# An Antibody Fv on an HNH Endonuclease: Reading a Mixed Surface

The binder covers a mixed patch of its target. At one side lies the target's own N-terminus, a greasy strand; in the middle, a loop rich in aromatic and acidic side chains; at the far side, a proline-rich stretch with a lysine nearby. The target is an HNH endonuclease from Bacteroidales, possibly a single domain of it, and the binder is an antibody Fv made of VH and VL.

Target sequence: MAYFIKNLQEGSRPAPIGYSSWIDYWERKTGRNAPKCHKTGCYEFATDGAHVQLEYGWDEWYIVPLCHKCNMQRGQSFVVEGPLVPVNPNNSIRW

Starting design: VH: EVKLVESEGGLVQPGSSMKFSCTASGFDFEDYSMAWVRQVPGKGLEWVANIKIFGGRTDYLDSLKSRFIISRDNAKNILYLQMSSLKSEDTATYYCARVFPAPAMDYWGQGTTLTVSS VL: DIVMTQSQKFMSTSVGDRVSVTCKASQNIKGYLAWYQQKPGQSPKALIYSASFRFSGVPDRFTGSGSGTDFTLTINNVQSEDLAYFCQQHYGNTITFGGGTKLEIK

Here is the predicted structure of the unmutated complex.
Amino acid sequence: MAYFIKNLQEGSRPAPIGYSSWIDYWERKTGRNAPKCHKTGCYEFATDGAHVQLEYGWDEWYIVPLCHKCNMQRGQSFVVEGPLVPVNPNNSIRW
Amino acid sequence: EVKLVESEGGLVQPGSSMKFSCTASGFDFEDYSMAWVRQVPGKGLEWVANIKIFGGRTDYLDSLKSRFIISRDNAKNILYLQMSSLKSEDTATYYCARVFPAPAMDYWGQGTTLTVSS
Amino acid sequence: DIVMTQSQKFMSTSVGDRVSVTCKASQNIKGYLAWYQQKPGQSPKALIYSASFRFSGVPDRFTGSGSGTDFTLTINNVQSEDLAYFCQQHYGNTITFGGGTKLEIK
């Protein structure tokens, strides 16, 4: 599935306690490996669990694996392949 | 597999109260916004309320906010709709829905019917 | 409030046809639109989100298009069980549905 997302990037937030990275979070929530950047047309290795929002959605945040270059496209909108993993904005409350 | 099951509906008199529950399974319930949508037989859909993942923020159809309360129990994976001062116009099938990608509704329960009649 | 109008409540068609279901918003809602299908005696099923993106498992014979105020769900190769279609807007803080379009299969 494809999603039209915006990368507004709030500053780096550490992964929740019990996860080594946001990619680890995404992989455990989906049961998938993230070898490739999920931006449509990108073939680089995924290195970042990027925080994104839907272009035409609520203010909810999602994690999607991206390469560092694509994740640095701040304030830009682009298409990614799913799955998207929802993130509780107050993940610190779960700790 | 995502599954949403609403509690049994009923026939009640005007002025009564009723509470629906919706039991969720197959996903991490606390990570998703949830909604109630109703449908009068042979008519369209009407959004009733939603409850978001963060802090349980709630929104309601303006005409219902004084009488209806949406809530959730994340430990039990249950969504609730408390309805009070019921009127005949509240007669409808009520659907529990998962909101994803928000605010689209990707999974819906089978629905439960409320009839408010003298 | 944002009113969603589906001007055709009923459309006659035949299996295998191509039909277009329309939905018009009372104001510019950009791409904040979803489409749902409902079969008789069943709950709604999600088809399209963000105006043009299919939900998982939705066949590619369903295509969403449009932005702003005018939106279209195109259904290729109509099946005998393709019966009612609703649009949903979610621009701003409210959610409203169109009145629905029911396909009548000849």

Residues are numbered sequentially along each chain, not by an antibody scheme. VH covers most of the patch. Its Asp28 and Asp31 pair with target Lys29, Phe54 lies against Pro89, and the CDR-H3 loop runs past Trp58 toward Tyr3, Leu54 and Tyr62. VL holds the N-terminal side: Phe53 meets Ala2 and Phe4, Tyr49 bonds to the backbone of Ala2, and Tyr32 sits on Tyr56 and Gly57.

All of this is computed, not measured: the structures are models, and each shift in binding reflects how well a structure predictor rates that variant's interface.

## The Trp58 Loop

The first mutation is VH proline 103 to valine, in CDR-H3. The proline lies against target Gly57 and Trp58. The new design is more likely to bind, by the model, and becomes the working design. Val103 touches the same two residues, so local contacts do not explain the gain. Elsewhere, VH Asp31 exchanges its salt bridge with Lys29 for contact with Pro86, and VH Phe54 reaches Val87.

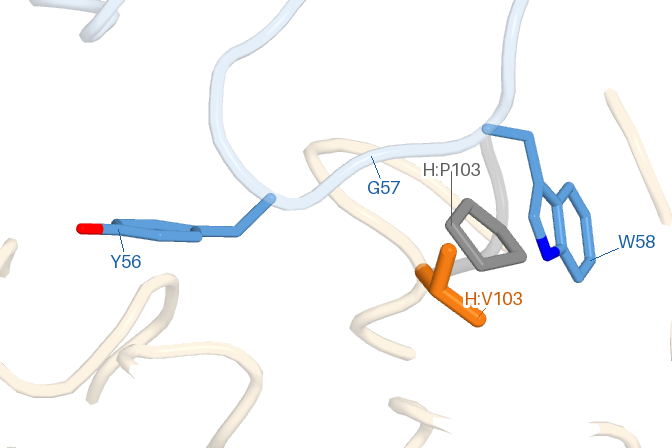
VH proline 103 to valine beside target Tyr56, Gly57 and Trp58, with the old side chain gray, the new one orange and the target blue. In every panel, a dashed line is a polar contact in that particular model; only those that persist from model to model count as bonds in the text.

The next design changes VH serine 33 to aspartate, in CDR-H1. The serine touches target Trp58 and hydrogen-bonds to Glu60. The mutation is disfavored by the calculation, and the working design stands. Asp33 still meets Trp58, and VH Asp31 regains its salt bridge with Lys29, but the new negative charge sits close to Glu60. Repulsion between like charges is the likely cost.

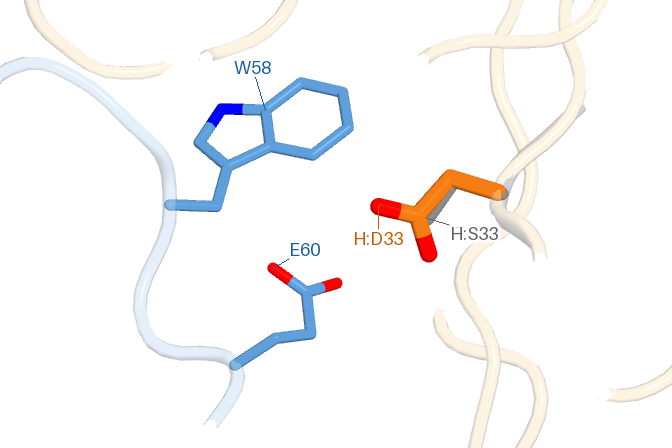
VH serine 33 to aspartate, shown with target Trp58 and Glu60.

## From the Proline Edge to the N-Terminal Strand

VH glycine 55 to tyrosine alters the tip of CDR-H2, where the glycine has no lasting contact with the target. The calculation sees essentially no change, and the mutation is not kept. Tyr55 does lie on target Pro89 and Asn90, while neighboring VH Phe54 gives up Val87. One contact may simply offset the other.

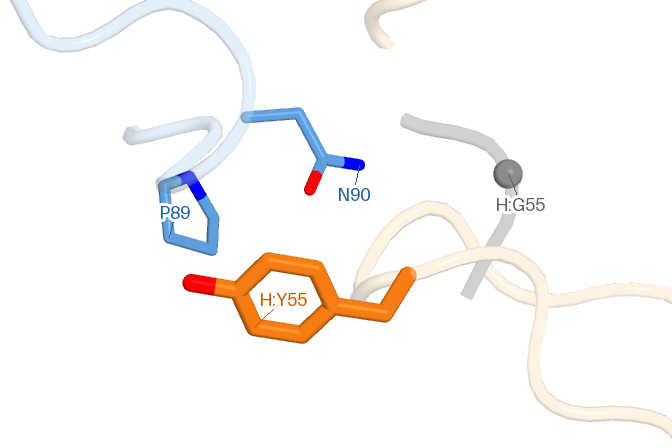
VH glycine 55 to tyrosine near target Pro89 and Asn90, with the old binder laid onto the new pose.

Three mutations come together next: VH lysine 52 to tyrosine, VH valine 103 to serine and VL tyrosine 49 to glutamate. The lysine touches target Trp58, and the valine touches Gly57 and Trp58. The VL tyrosine, a framework residue, lies on Met1 and bonds to the backbone of Ala2. The trio is predicted to be severely harmful and is dropped. The model cannot place the complex reliably, so there are no new contacts to interpret, and the blame cannot be divided among the three.

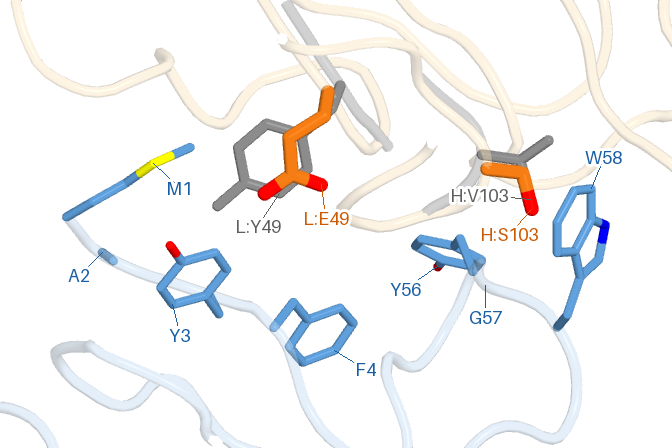
VL tyrosine 49 to glutamate and VH valine 103 to serine, with target residues from Met1 to Phe4 and Tyr56 to Trp58.

VH phenylalanine 100 to valine trims a large CDR-H3 ring that touches target Tyr3, Leu54, Tyr62 and Leu84. By the model, the design is about as likely to bind as before, and the phenylalanine stays. Val100 keeps no steady contact of its own. Nearby changes may compensate: VH Pro101 moves onto Tyr62, and VH Asp31 pairs with Lys29 again.

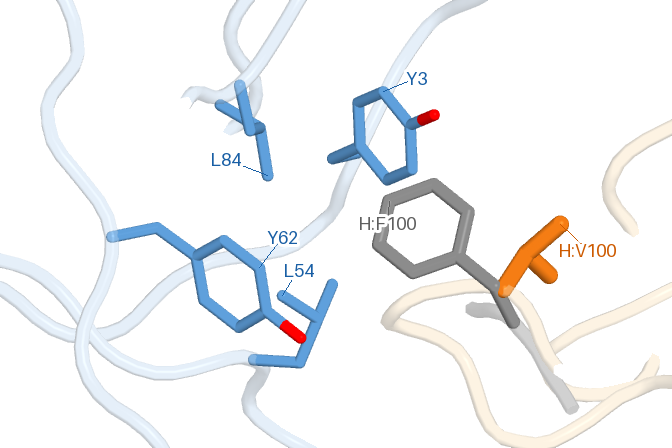
VH phenylalanine 100 to valine, facing target Tyr3, Leu54, Tyr62 and Leu84.

Another design combines VH aspartate 31 to glutamate, VL glycine 31 to serine and VL serine 56 to threonine. The aspartate touches target Pro86, the glycine only grazes Tyr56, and the VL serine rests on Met1. Together they are predicted to be harmless, with no real gain, so none is carried forward. Glu31 keeps Pro86, VL Ser31 settles more firmly on Tyr56, and Thr56 loosens its hold on Met1. These are conservative changes, which probably explains the small effect.

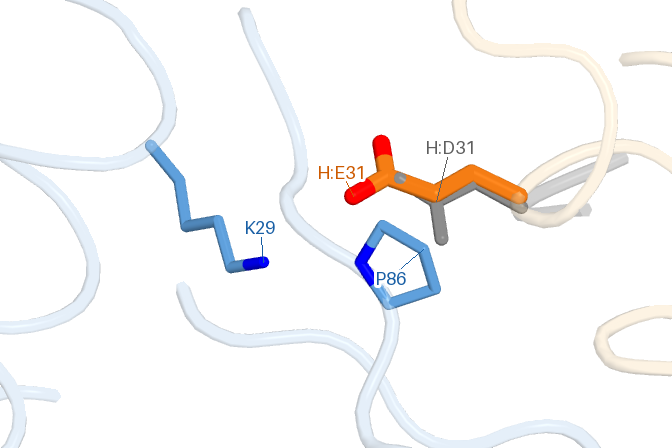
VH aspartate 31 to glutamate near target Lys29 and Pro86.

## The Acidic Loop and Tyr56

Here VH lysine 52 becomes arginine, VH isoleucine 53 becomes asparagine and VL lysine 30 becomes aspartate. The VH lysine touches target Trp58, the isoleucine touches Glu60, and the VL lysine only skims Tyr56. The combination is favored by the calculation, and all three mutations enter the working design. Arg52 keeps Trp58 and adds a salt bridge with Asp59, Asn53 stays on Glu60, and VL Asp30 now lies against Tyr56. The new pairing of opposite charges may contribute, but the three mutations are not separated.

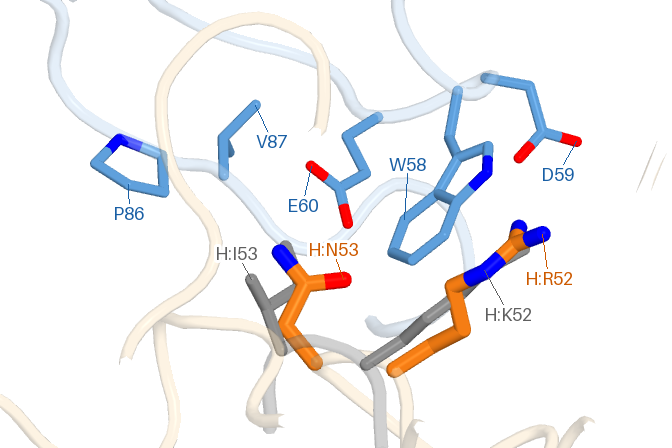
VH lysine 52 to arginine and VH isoleucine 53 to asparagine, with target Trp58, Asp59, Glu60, Pro86 and Val87.

VL tyrosine 32 to aspartate comes alone. This CDR-L1 tyrosine lies on target Tyr56. The mutation is predicted to destabilize the complex strongly, and the tyrosine remains. Asp32 still touches Tyr56, so the contact list alone does not account for the size of the loss. What is missing is the aromatic ring, a likely reason.

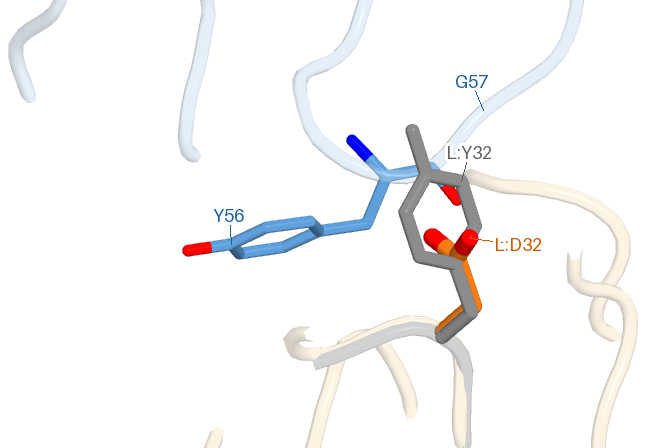
VL tyrosine 32 to aspartate beside target Tyr56 and Gly57.

VH glycine 55 to tyrosine now returns, this time on the updated working design, where the glycine again has no steady partner. Once more the predicted change is negligible, and the glycine stays. Tyr55 reaches the same target residues, Pro89 and Asn90, but this extra contact at the edge seems to add little.

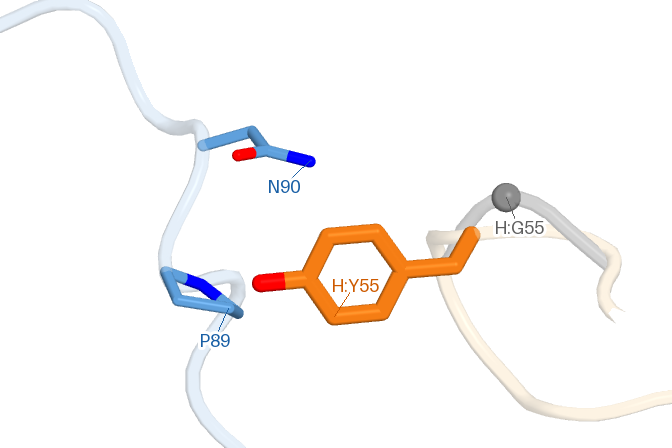
VH glycine 55 to tyrosine on the updated binder, with target Pro89 and Asn90.

## CDR-H1, CDR-H2 and the Proline Edge

The next design joins VH asparagine 53 to isoleucine, VH glycine 55 to tyrosine and VH phenylalanine 100 to asparagine. The asparagine touches target Glu60, the glycine nothing steady, and the phenylalanine Tyr3 and Tyr62. The model rates the result level with the working design, which is retained. Ile53 touches Glu60 and Pro86, Tyr55 hydrogen-bonds to Asn88, and Asn100 barely reaches Met1 and Tyr3. VH Ser33 loses both Trp58 and Glu60, while VH Pro101 gains Tyr62 and Leu84, so gains and losses plausibly cancel.

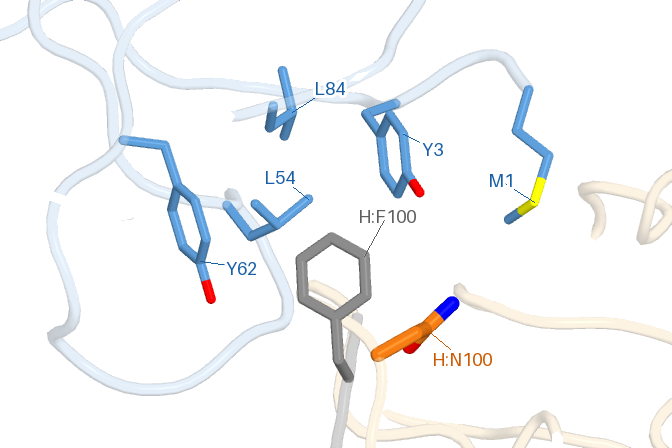
VH phenylalanine 100 to asparagine, with target Met1, Tyr3, Leu54, Tyr62 and Leu84.

VH aspartate 31 to phenylalanine, VH tyrosine 32 to leucine and VL glycine 31 to valine follow as a set. The aspartate forms a salt bridge with target Lys29 and touches Pro86, the tyrosine also touches Pro86, and the VL glycine hardly meets Tyr56. This design is less likely to bind, by the model, and is set aside. Phe31 lies on Lys29 and Pro86, Leu32 finds no steady contact, and VL Val31 rests on Tyr56. Both salt bridges to Lys29, from VH Asp28 and Asp31, are gone; that lost charge pairing may matter, though the set does not isolate it.

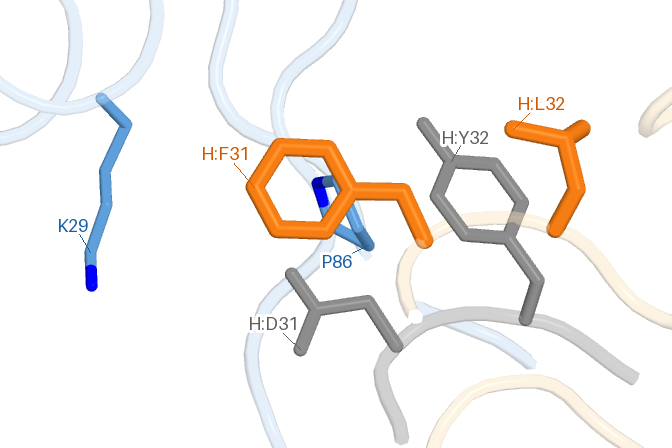
VH aspartate 31 to phenylalanine and VH tyrosine 32 to leucine, with target Lys29 and Pro86.

## The N-Terminus and Its Flanks

VL phenylalanine 55 to aspartate exchanges a greasy ring for a charge in CDR-L2, where the phenylalanine lies on target Met1. The calculation is indifferent, and the phenylalanine is kept. Asp55 still touches Met1, while VL Tyr49 gains Tyr3 and VL Ser50 gains Tyr56. These added contacts may cover for the lost ring.

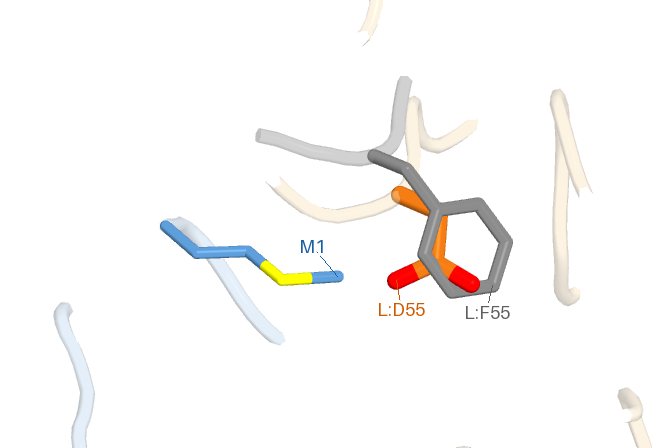
VL phenylalanine 55 to aspartate at target Met1.

Back in CDR-H2, VH asparagine 53 to tyrosine enlarges a side chain that touches target Glu60. The outcome is again flat, and the asparagine stays. Tyr53 touches Glu60, Pro86 and Pro89 and hydrogen-bonds to the backbone of Trp61 and Val87. However, VH Arg52 loses its salt bridge with Asp59, which may offset the new contacts.

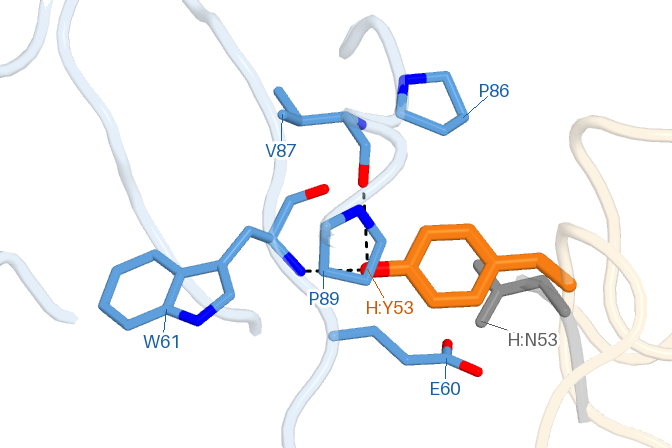
VH asparagine 53 to tyrosine among target Glu60, Trp61, Pro86, Val87 and Pro89.

VL tyrosine 49 to histidine revisits the framework residue that touches target Met1 and hydrogen-bonds to the backbone of Ala2. The mutation is predicted to stabilize the complex, and histidine joins the working design. His49 keeps the bond to Ala2 and touches Tyr3 in place of Met1. VL Phe53 also gains Ala2, and VH Ala102 gains Leu54. Histidine probably suits the site because it is smaller than tyrosine yet still aromatic and able to hydrogen-bond.

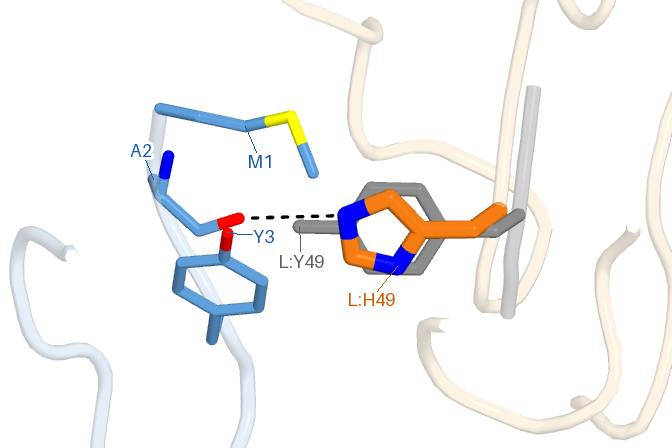
VL tyrosine 49 to histidine, with target Met1, Ala2 and Tyr3.

## Where Both Chains Meet the Target

The next set is VH arginine 52 to tyrosine, VH alanine 102 to proline and VL glycine 31 to isoleucine. The arginine touches target Trp58 and pairs with Asp59, the alanine touches Leu54, and the glycine barely meets Tyr56. The set is strongly disfavored by the calculation and goes no further. The model gives no dependable arrangement of the chains, so neither the contacts nor the separate contributions can be judged.

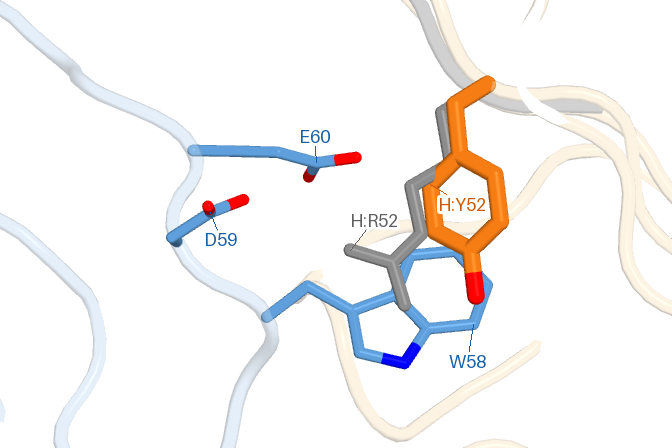
VH arginine 52 to tyrosine near target Trp58, Asp59 and Glu60, with the variant laid onto the earlier design's pose.

VH tyrosine 32 to isoleucine, VH arginine 52 to phenylalanine and VL phenylalanine 53 to serine are tried together. The tyrosine touches target Pro86; the arginine touches Trp58 and pairs with Asp59; the VL phenylalanine covers Ala2, Tyr3, Phe4 and Val79. The design is far less likely to bind, by the model, and is rejected. Ile32 only brushes Pro86, Phe52 touches Trp58 and Glu60, and Ser53 holds nothing steadily. VH Arg57 takes over the salt bridge with Asp59, so the loss of greasy cover over the N-terminal strand is a likelier factor, though unproven within this set.

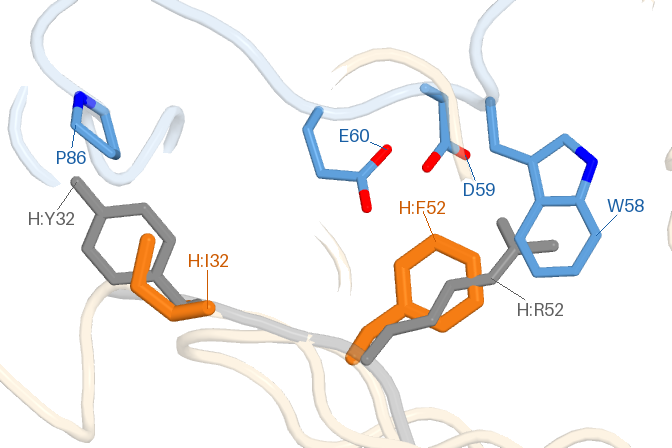
VH arginine 52 to phenylalanine and VH tyrosine 32 to isoleucine, with target Trp58, Asp59, Glu60 and Pro86.

VH proline 101 to alanine, VL glycine 31 to alanine and VL tyrosine 32 to asparagine form another set. The proline touches target Met1, Tyr3 and Leu54, the glycine grazes Tyr56, and the tyrosine lies on Tyr56. The set is predicted to be gravely harmful and is not adopted. Ala101 retains only Leu54, while VL Ala31 and Asn32 both touch Tyr56. Losing the VL aromatic ring again looks costly, although the smaller residue at VH 101 could share the blame.

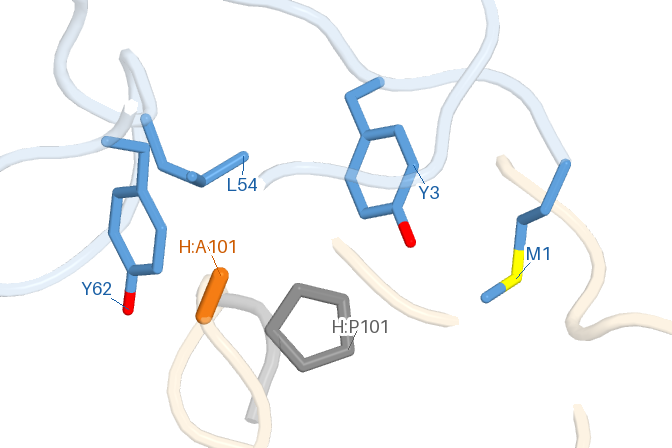
VH proline 101 to alanine, with target Met1, Tyr3, Leu54 and Tyr62.

VH arginine 52 to serine, VH asparagine 53 to aspartate and VH proline 101 to glutamate change three VH positions at once. The arginine touches target Trp58 and pairs with Asp59, the asparagine touches Glu60, and the proline touches Met1, Tyr3 and Leu54. The complex is predicted to be greatly destabilized, and the working design stays as it is. No trustworthy placement emerges to supply new contacts. Removing a positive charge and adding two negative ones beside an acidic loop is a plausible problem, but the mutations are not separated.

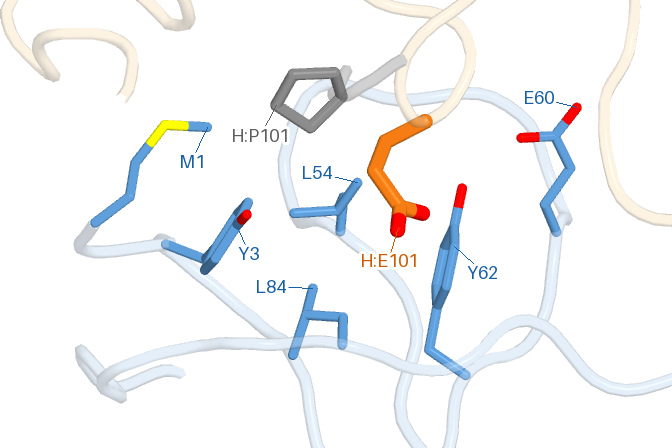
VH proline 101 to glutamate near target Met1, Tyr3, Leu54, Glu60, Tyr62 and Leu84, with the variant laid onto the earlier design's pose.

The best design overall is therefore the one completed by VL histidine 49. It also carries VH Val103, Arg52 and Asn53 and VL Asp30, and it is far more likely to bind than the starting design, by the model.

Final design: VH: EVKLVESEGGLVQPGSSMKFSCTASGFDFEDYSMAWVRQVPGKGLEWVANIRNFGGRTDYLDSLKSRFIISRDNAKNILYLQMSSLKSEDTATYYCARVFPAVAMDYWGQGTTLTVSS VL: DIVMTQSQKFMSTSVGDRVSVTCKASQNIDGYLAWYQQKPGQSPKALIHSASFRFSGVPDRFTGSGSGTDFTLTINNVQSEDLAYFCQQHYGNTITFGGGTKLEIK

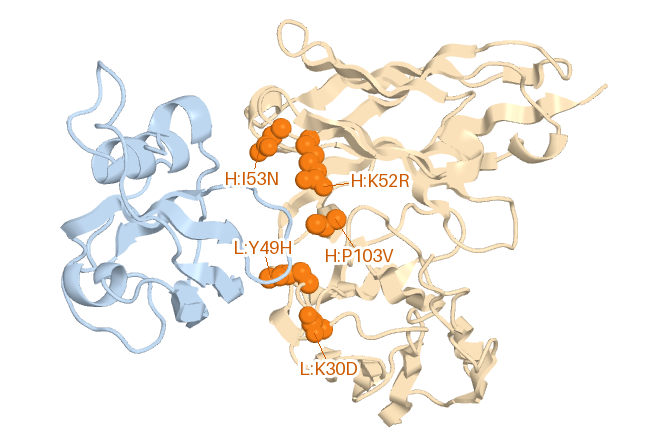
The whole final complex, with the target pale blue, the binder pale orange and the side chains that differ from the start as orange spheres.

## What This Surface Asks of a Binder

The predictions favor an aromatic anchor from VL on target Tyr56. Tyrosine at VL 32 is the clearest case: aspartate alone is sharply disfavored, and asparagine appears only in a failing set. At the N-terminal strand, VL 49 favors histidine over tyrosine, while glutamate there is tested only in a poor combination. VL Phe53 offers broad greasy cover, and its one replacement, serine, also sits in a failing set.

Around the acidic loop, the predictions favor keeping VH Ser33 and avoiding a negative charge there. Arginine at VH 52 can pair with Asp59 and arrives in a favorable set; tyrosine, phenylalanine and serine there occur only in failing ones, so its own worth remains uncertain. Valine at VH 103 is favored over proline. Proline at VH 101 is best left alone, since alanine and glutamate appear only in poor combinations.

Near Lys29, an acidic residue at VH 31 seems sensible: glutamate is tolerated, whereas phenylalanine belongs to a disfavored set. Other positions are forgiving. VH 55 accepts glycine or tyrosine, VH 100 tolerates valine and, in combination, asparagine, VH 53 accepts asparagine or tyrosine, and VL 55 accepts aspartate. Here, new contacts alone do not promise better predicted binding; what they displace matters too.